The surface that this binder covers is built from the N-terminal helix of the target, the strands beside it and the loops between them, with a few residues of a second helix at the rim. Greasy side chains lie next to a strong cluster of arginines and lysines. The target is UPF0235 protein AUJ46_00535 from Candidatus Peregrinibacteria, perhaps one domain of it, and the binder is an antibody Fv. The structures and binding effects described here are all computed; none has been measured.

Target sequence: MSPFRERLARKGSLSFTVRVHPGAKRTAIKGVMADETVKIDIAAAPEDGRANTELMRFLSREFSVPLSHVSIARGQNTRTKVIRLAM
Starting binder, VH then VL: VH: EVKLEESGGGLVQPGGSMKLSCATSGFTDDPDLYDWVRQSPEKGLEWVAEIFDKFAKYATYYAESVKGRFTISRDDSKRRVYLQMNTLRAEDTGIYYCTGLVFIQFYIYYWGQGTLVTVSA VL: DVVMTQTPLSLPVSLGNQASISCRSSQSVVKDYGNTYLHWYLQKPGQSPKLLIYKVSNRFSGVPDRFSGSGSGTDFTLKISRVEAEDLGVYFCSQWGSDSYTFGSGTKLEIK

Backbone model:
């Protein structure tokens, strides 16, 4: 996770790939896969945008960026997503 | 100053192939992503393809009209973006722009001058 | 796909008068937390498109305050309060709502 935080701090923006697991007990980063994909458990159901809402709130807190500066750039309705953050 | 400069356009017959190149300069870091956007009188502006940087695993995305025929790529060491176009059709005719997104809440794209691609028998 | 419909396609206007350009989307382009990636570009003859307004109403750096954007949901408007000769060209709206960009067909601003 350090290289991702360093990129955000240096450039003021970051795009990265996540894989989400909805319906987990806790929202947490579970690890970084061999291909640099960040695995995230989401404590919300996948339906009605709930998992996406929880994901974006979590990333806002985790990276200390405003919620309105978090977006799902790609994969709105899939488990594999490209996330866009800006300071 | 940031510059994007497209090259490689020209005349090609239907079914042919062509590779566009975009030279980039003036970025302090490589952009988070690059896009190709094309323009024709018939369809106006049309997004074609997108490639992210290494932090997003160089993920690529394509407009449905070009999927399977076009391939976007980038070489950060050479500061270049490419568009390989295969199985070209008359409707692929247009001016092709290379764009680089500054990934900030402003959504500022830097645009090149464009390179003309004409697909005609 | 989200279809962007611009009206009018051609807009003749006298210098100093107001111009108003409409952009309508086939479905809502409002994203989570009120983000609306609806942008306006101006393309002058022989040039590439240049950003005027981003996210509905935010003027890009160097854009005169006579340009303003408004709207929500599916209906968006670009206004030019006092048209100048340098404002000639084709205006495009664009959106990001289906994992891609789509653009309006353009509005050609012409001086009477």
């Amino acid at each position: 996770m350090s290289p991702f935080r360093e990129r955000l701090a240096r450039k003021g923006s970051l795009s990265f790939t996540v894989r989400v697991h909805p319906g987990a007990k806790r929202t947490a980063i579970k690890g970084v896969m061999a291909d640099e994909t960040v695995k995230i458990d989401i404590a919300a159901a996948p339906e009605d945008g709930r998992a996406n809402t929880e994901l974006m709130r979590f990333l806002s807190r985790e990276f200390s960026v405003p919620l309105s500066h978090v977006s799902i750039a790609r994969g709105q309705n899939t488990r594999t997503k490209v996330i866009r953050l800006a300071m | 100053e940031v510059k994007l400069e497209e090259s490689g356009g020209g005349l090609v017959q239907p079914g042919g192939s062509m590779k566009l190149s975009c030279a980039t300069s003036g970025f302090t870091d490589d952009p988070d992503l690059y896009d190709w956007v094309r323009q024709s009188p018939e369809k106006g502006l049309e997004w074609v393809a997108e490639i992210f940087d290494k932090f997003a695993k160089y993920a690529t995305y394509y407009a449905e009209s070009v999927k399977g025929r076009f391939t976007i790529s980038r070489d950060d060491s050479k500061r270049r973006v490419y568009l390989q176009m295969n199985t070209l059709r008359a409707e692929d005719t247009g001016i092709y722009y290379c764009t680089g997104l500054v990934f900030i809440q402003f959504y500022i794209y830097y645009w090149g001058q464009g390179t003309l691609v004409t697909v005609s028998a | 796909d989200v279809v962007m419909t611009q009206t009018p396609l051609s807009l003749p206007v006298s210098l100093g008068n107001q111009a108003s350009i409409s952009c309508r989307s086939s479905q809502s382009v409002v994203k989570d937390y009120g983000n609306t990636y609806l942008h306006w570009y101006l393309q002058k003859p022989g040039q590439s498109p240049k950003l005027l307004i981003y996210k509905v109403s935010n003027r890009f750096s160097g854009v005169p305050d006579r340009f303003s954007g408004s709207g929500s949901g599916t209906d968006f408007t670009l206004k030019i309060s006092r048209v100048e000769a340098e404002d000639l060209g084709v205006y495009f709206c664009s959106q990001w709502g289906s994992d891609s960009y789509t653009f309006g067909s353009g509005t050609k601003l012409e001086i009477k």

Numbering runs sequentially along each chain, and binder residues carry the label VH or VL. In the starting model, CDR-H1 and CDR-H2 of VH do most of the work. The acids VH D29, D32, E50 and D53 pair with the target's basic residues R7, R10, K11 and R74. VH F55 covers the target's P3, F4, R7 and L14, while VH F52 lies over its S15, A73, R74 and V82. VL reaches the other edge, where VL D99 meets the target's R74.

Trial 1 makes the mutation VH K57S in CDR-H2. The lysine forms a salt bridge with the target's D35, lies against T17 and hydrogen-bonds to T37. The serine version is expected to be a stronger binder than the starting design, so K57S is carried forward. S57 keeps a smaller link, its side chain hydrogen-bonding to the backbone of D35. The local contacts shrink, so they do not explain the gain; the lysine's salt bridge is evidently not essential in the prediction.

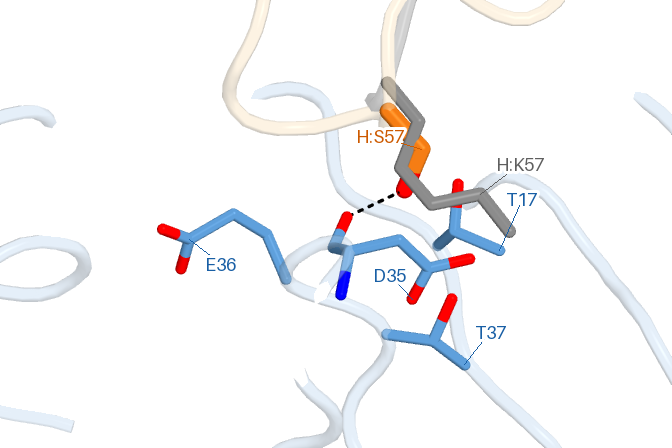
Close-up of VH K57S, with the old side chain in gray, the new one in orange and the target's T17, D35, E36 and T37 in blue. These views use one predicted model apiece and draw its polar contacts as dashes; the description keeps to bonds found in a majority of the models.

Trial 2 turns to another CDR-H2 position with VH F55S. In the best design so far, the phenylalanine spreads over the target's P3, F4, R7 and L14. The mutation is predicted to weaken binding, and F55 stays. The serine still touches R7, and its side chain hydrogen-bonds to the backbone of S15, but it leaves P3, F4 and L14 uncovered. A small polar side chain probably cannot replace an aromatic ring on this greasy patch.

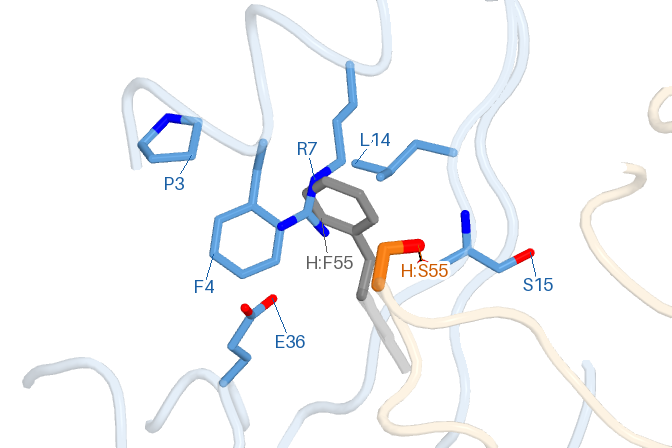
Close-up of VH F55S beside the target's P3, F4, R7, L14, S15 and E36.

Trial 3 combines VH F55H + VH Y109N + VL D99Y. F55 has the contacts just described, Y109 in CDR-H3 only grazes the target's R84, and VL D99 in CDR-L3 lies against R74 while its side chain hydrogen-bonds to the backbones of G75 and Q76. The calculation strongly disfavors the trio, and it is dropped. H55 touches R7 and bonds to E36, N109 finds no lasting partner, and VL Y99 bonds to N77 and, through its own backbone, to R74. Histidine is smaller and more polar than phenylalanine, which may contribute, but the three effects cannot be separated.

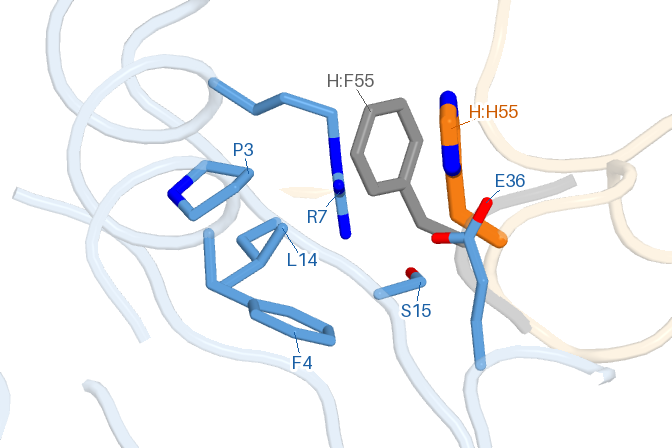
Close-up of VH F55H with the target's P3, F4, R7, L14, S15 and E36.

Trial 4 brings VH F52Y + VH A56W, both in CDR-H2. F52 lies over the target's S15, A73, R74 and V82. A56 nestles against F16, and its backbone hydrogen-bonds to T17. The double mutant is predicted to be badly damaging, so the best design so far is unchanged. The model does not place either new side chain with confidence, so no new contacts can be read. Tryptophan is far bulkier than alanine and may not fit at position 56, though F52Y could share the blame.

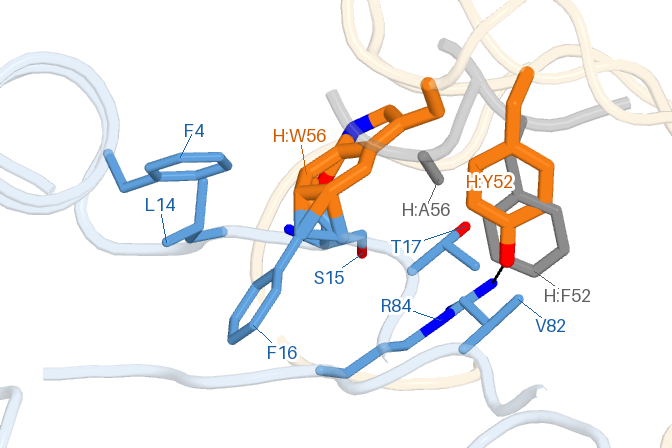
Close-up of VH A56W and VH F52Y around the target's F4, L14, S15, F16, T17, V82 and R84.

Trial 5 tests VH D29E + VH L33W in CDR-H1. D29 forms salt bridges with the target's R7 and R10 and lies against K11; L33 has only a slight contact with R84. The pair comes out behind in the prediction and is not kept. E29 holds on to R10 and K11 but loses R7, while W33 settles against R84. The longer acid keeps the charge but not the whole network, which may matter; the share due to W33 is unknown.

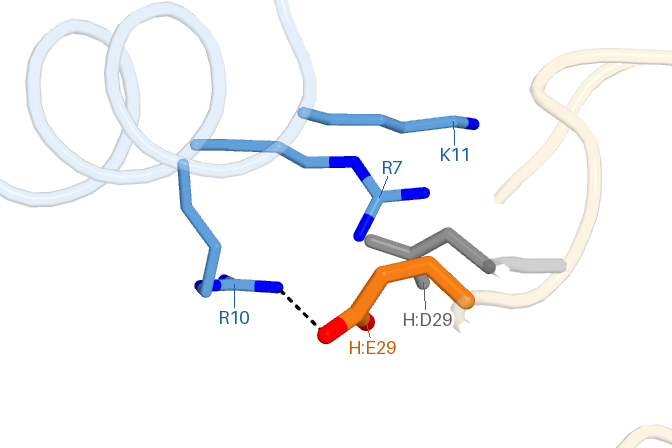
Close-up of VH D29E near the target's R7, R10 and K11.

In trial 6, the mutations are VH D53F + VH S57A. D53 makes a salt bridge with the target's R7, and S57 uses its side chain to hydrogen-bond to the backbone of D35. Together they are expected to give a weaker binder, and both original residues remain. F53 now rests on R7, and A57 has little more than a glancing contact with T17 and D35. Phenylalanine cannot pair with arginine's charge, a likely but not isolated cause.

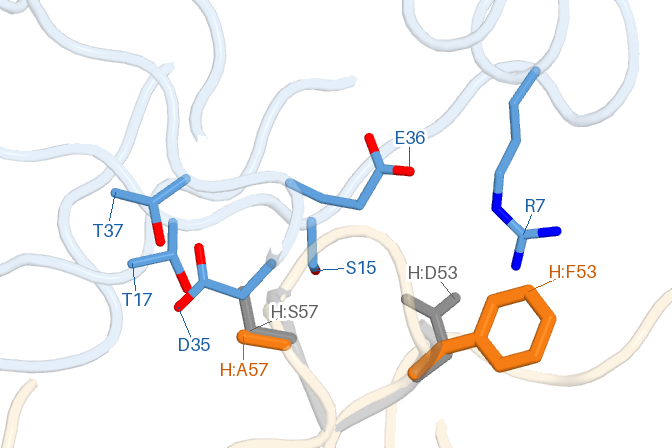
Close-up of VH S57A and VH D53F by the target's R7, S15, T17, D35, E36 and T37.

Trial 7 joins VH E50W + VL D99N. E50, in CDR-H2, forms a salt bridge with the target's R74, and VL D99 approaches the same arginine from the other chain while bonding to the backbones of G75 and Q76. The combination falls far behind in the prediction and is set aside. The model is too uncertain to show what either replacement touches. Both mutations remove a negative charge near R74, which may explain the loss, but their shares stay unknown.

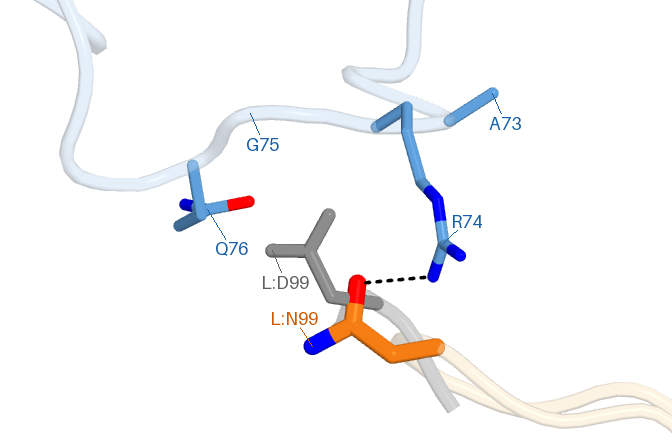
Close-up of VL D99N with the target's A73, R74, G75 and Q76.

Trial 8 changes three VH positions at once, D29E + F55Y + A56L. The old residues are those already met: D29 on the target's R7, R10 and K11, F55 on P3, F4, R7 and L14, and A56 on F16 and T17. This triple mutant is expected to be a much weaker binder, and the best design so far stands. E29 again loses R7, Y55 keeps only R7, and L56 covers S15, F16 and V82 but gives up the backbone bond to T17. The contacts do not show which of these losses matters most.

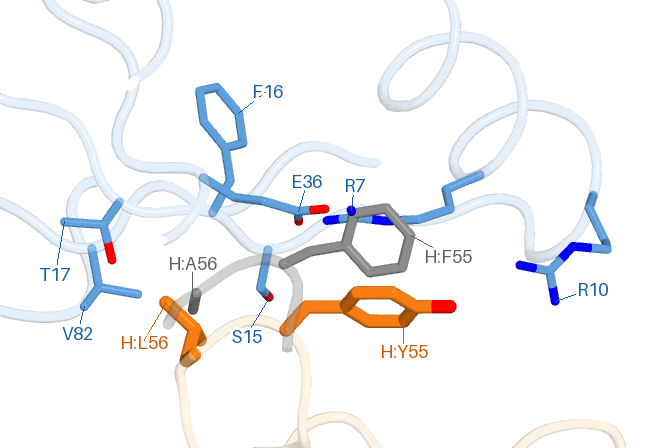
Close-up of VH F55Y and VH A56L with the target's R7, R10, S15, F16, T17, E36 and V82.

Trial 9 is the single mutation VH E50I, at the glutamate that pairs with the target's R74. It is predicted to be severely damaging, and E50 is retained. I50 has no lasting contact with the target, and VH W47 nearby also loses its hold on R74. An uncharged side chain cannot form the salt bridge, and here no other mutation clouds the reading.

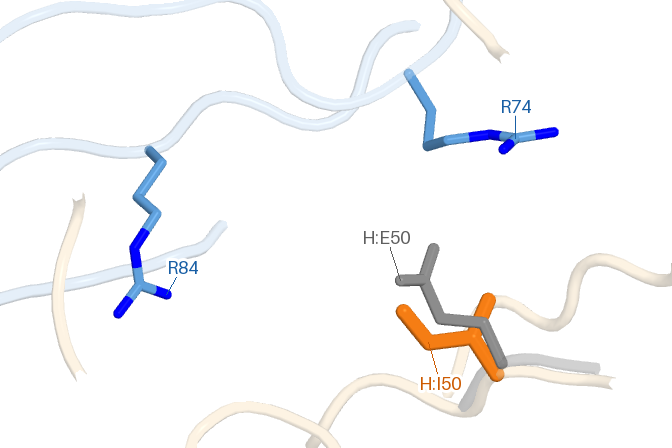
Close-up of VH E50I facing the target's R74 and R84.

Trial 10 puts together VH D29S + VH F52L + VL D99N. The original residues supply the salt bridges to the target's R7 and R10, the cover over S15, A73, R74 and V82, and the side-chain bonds to the backbones of G75 and Q76. The calculation disfavors the set by a wide margin, and none of it is carried forward. S29 touches only K11, L52 only V82, and VL N99 bonds to R74 through its own backbone. Two acids are lost beside a basic surface, a plausible cause, though F52L may add to it.

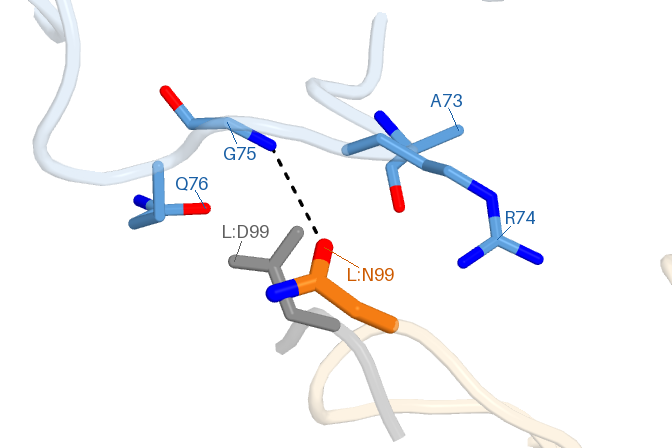
Close-up of VL D99N among the target's A73, R74, G75 and Q76.

Trial 11 covers VH P31V + VH A56G + VH Y109Q. P31 brushes the target's K11, A56 sits on F16 with its backbone bonded to T17, and Y109 skims R84. The prediction is much weaker binding, so all three original residues stay. V31 is no more engaged than the proline was, G56 keeps the T17 bond but leaves F16, and Q109 has no steady partner. Glycine has no side chain to cover F16, which may account for part of the loss.

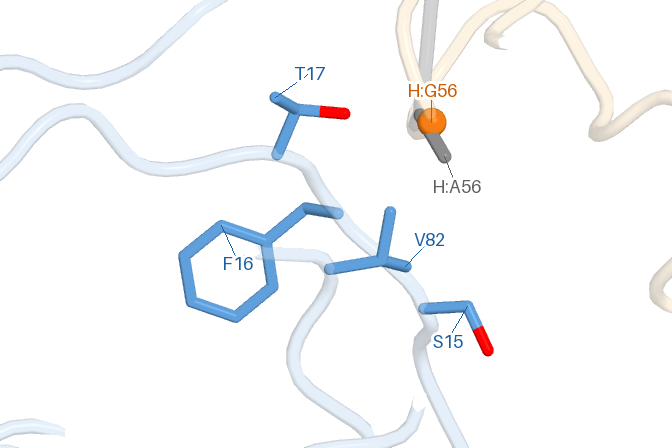
Close-up of VH A56G at the target's S15, F16, T17 and V82.

Trial 12 introduces VH D32N + VH F52L + VH D53F. In the best design so far, D32 in CDR-H1 touches and hydrogen-bonds to the target's S15, F52 spans S15, A73, R74 and V82, and D53 pairs with R7. The trio is predicted to be highly damaging and goes no further. None of the new side chains is placed reliably. Losing two negative charges against so basic a surface is a reasonable suspect, but the trial cannot separate it from F52L.

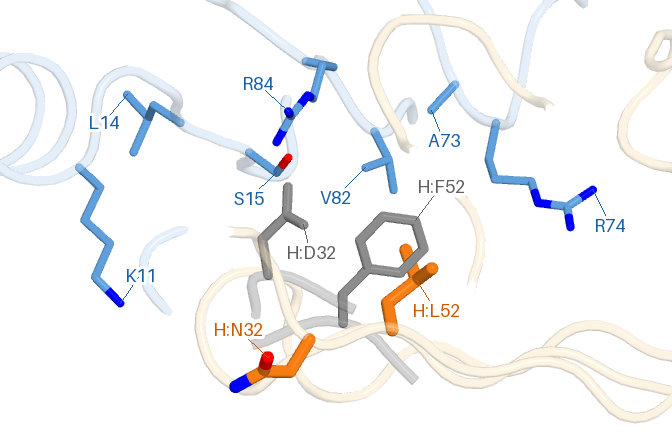
Close-up of VH F52L and VH D32N near the target's K11, L14, S15, A73, R74, V82 and R84.

Trial 13 makes one mutation in CDR-H3, VH I104Y. The isoleucine lies against the target's S13 and R84. The change is predicted to be tolerated, with binding about the same, and I104 stays in the best design so far. Y104 moves its contact to A86. Both side chains offer a sizable nonpolar surface, which may be why either will do.

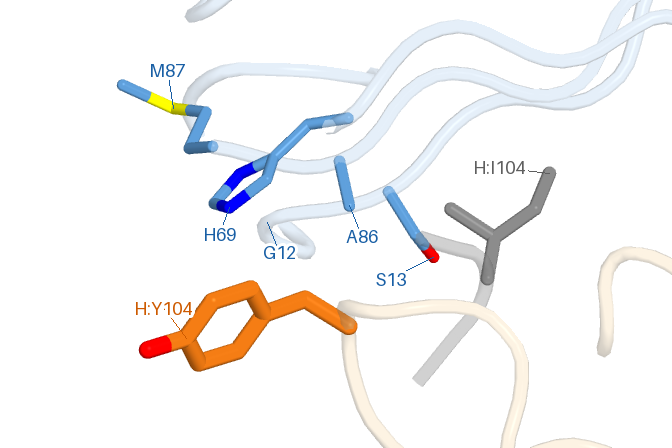
Close-up of VH I104Y, with the old binder laid onto the new pose, by the target's G12, S13, H69, A86 and M87.

Trial 14 moves to CDR-L1 with VL N35D. The asparagine's side chain hydrogen-bonds to the backbone of the target's S68. Predicted binding hardly changes, and N35 is kept. D35 of VL makes no steady contact, so the lost hydrogen bond probably contributes little.

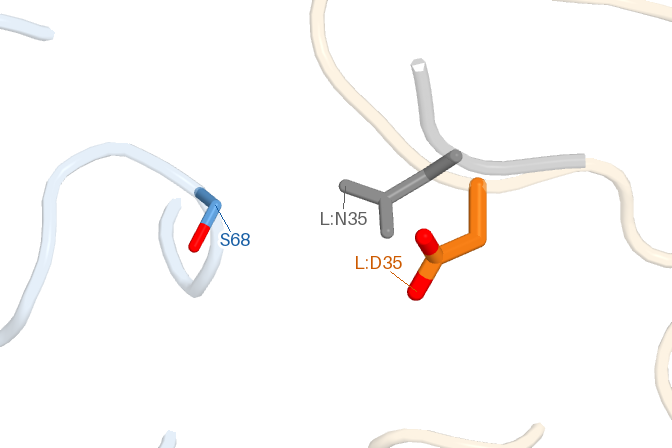
Close-up of VL N35D beside the target's S68.

Trial 15 pairs both chains in VH L33E + VH V102H + VL Y33N. L33 makes only a slight contact with the target's R84, V102 in CDR-H3 has no settled contact, and VL Y33 in CDR-L1 lies on L67 and S68. The set is predicted to strengthen binding, and all three mutations are carried forward. E33 forms a salt bridge with R84, H102 still has no steady partner, and the side chain of VL N33 hydrogen-bonds to the backbone of V70. The new acid opposite an arginine is a likely contributor, but the trial does not isolate it.

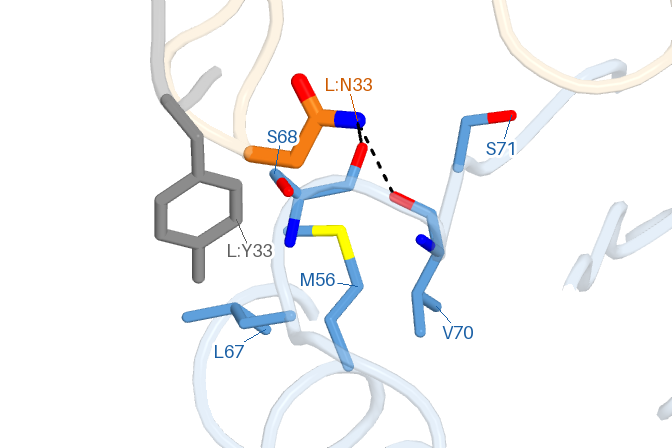
Close-up of VL Y33N near the target's M56, L67, S68, V70 and S71.

Trial 16 stays in VL with K31A + S100T. K31 in CDR-L1 grazes the target's I72 and Q76, and S100 in CDR-L3 grazes R74. The double mutant comes out ahead in the prediction, so both mutations join the best design so far. Neither A31 nor T100 touches the target steadily, and the contacts do not explain the gain. Removing a positive charge from the side facing a basic target may help.

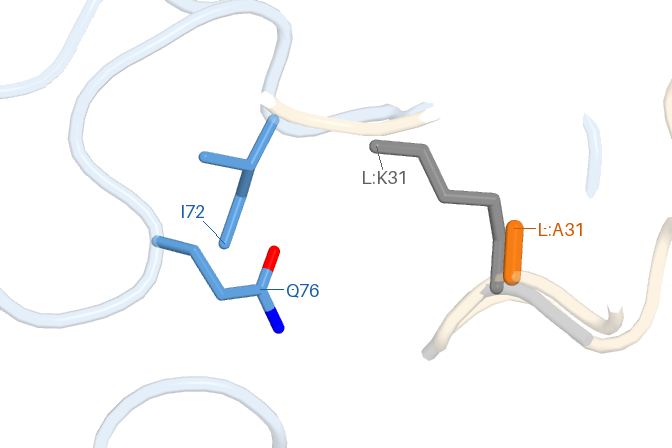
Close-up of VL K31A with the target's I72 and Q76.

Trial 17 returns to VH with F55Y + A56L + F106L. F55 and A56 hold their familiar places on the target's P3, F4, R7, L14, F16 and T17, and F106 in CDR-H3 lies against S71 and R84. The calculation finds no clear difference, and the best design so far remains as it was. Y55 touches R7 and bonds to R10, L56 covers S15 and F16, and L106 keeps only R84. The new contacts may offset the lost ones. Y55 and L56 also appear in trial 8, so their effect seems to depend on the surrounding mutations.

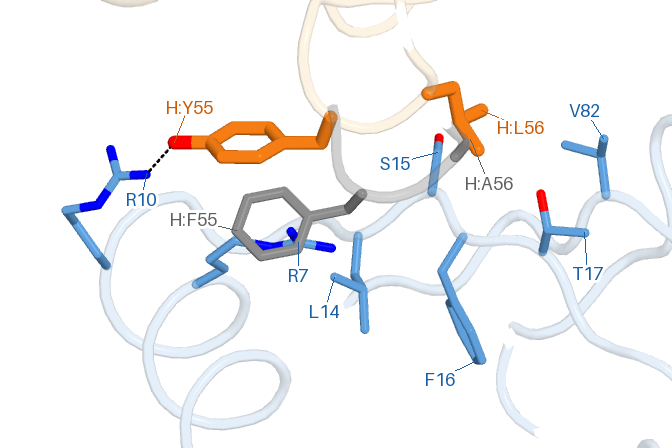
Close-up of VH F55Y and VH A56L over the target's R7, R10, L14, S15, F16, T17 and V82.

The best design overall is therefore the one reached in trial 16. It carries VH L33E, K57S and V102H with VL K31A, Y33N and S100T, and is predicted to bind far better than the starting design.

Final binder, VH then VL: VH: EVKLEESGGGLVQPGGSMKLSCATSGFTDDPDEYDWVRQSPEKGLEWVAEIFDKFASYATYYAESVKGRFTISRDDSKRRVYLQMNTLRAEDTGIYYCTGLHFIQFYIYYWGQGTLVTVSA VL: DVVMTQTPLSLPVSLGNQASISCRSSQSVVADNGNTYLHWYLQKPGQSPKLLIYKVSNRFSGVPDRFSGSGSGTDFTLKISRVEAEDLGVYFCSQWGSDTYTFGSGTKLEIK

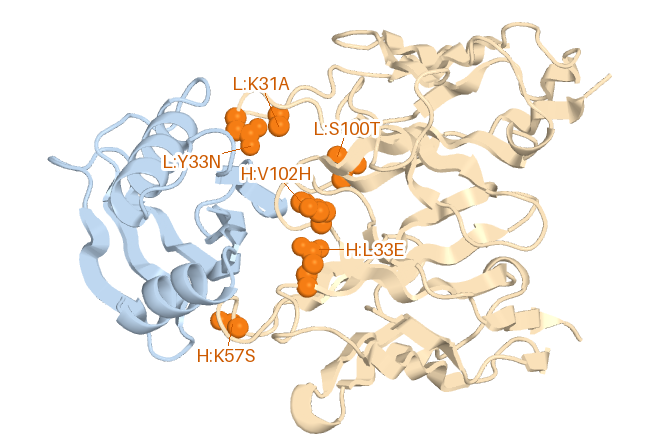
The whole final complex, with the target in pale blue, the binder in pale orange and the side chains that differ from the start as orange spheres.

What this target wants, as far as the predictions favor anything, is negative charge from VH against its basic cluster. In the final model, VH D29, D32 and D53 serve R7, R10 and K11, while E33 and E50 serve R74 and R84. The case is clearest for E50, where isoleucine alone is very costly. Changes at D29, D32 and D53 lose every time, but always in company, and E33 also arrived with partners.

The greasy patch of P3, F4 and L14 favors phenylalanine at VH 55: serine alone is worse, histidine fails in a group, and tyrosine is tolerated in one group but not in another. At VH 52, phenylalanine is the safe choice, since tyrosine and leucine appear only in failed combinations. At VH 56, alanine suits the space by F16. Glycine and tryptophan occur only in poor sets, and leucine gives mixed results.

VH 57 favors a small serine over lysine, even with the acidic D35 nearby. On VL, D99 is worth keeping for its bonds around R74, G75 and Q76, though its replacements were never tested alone. VH 104 and VL 35 look more forgiving. Above all, the predictions advise against giving up acids that face the arginines, or shrinking the aromatic ring at VH 55 to a small polar group.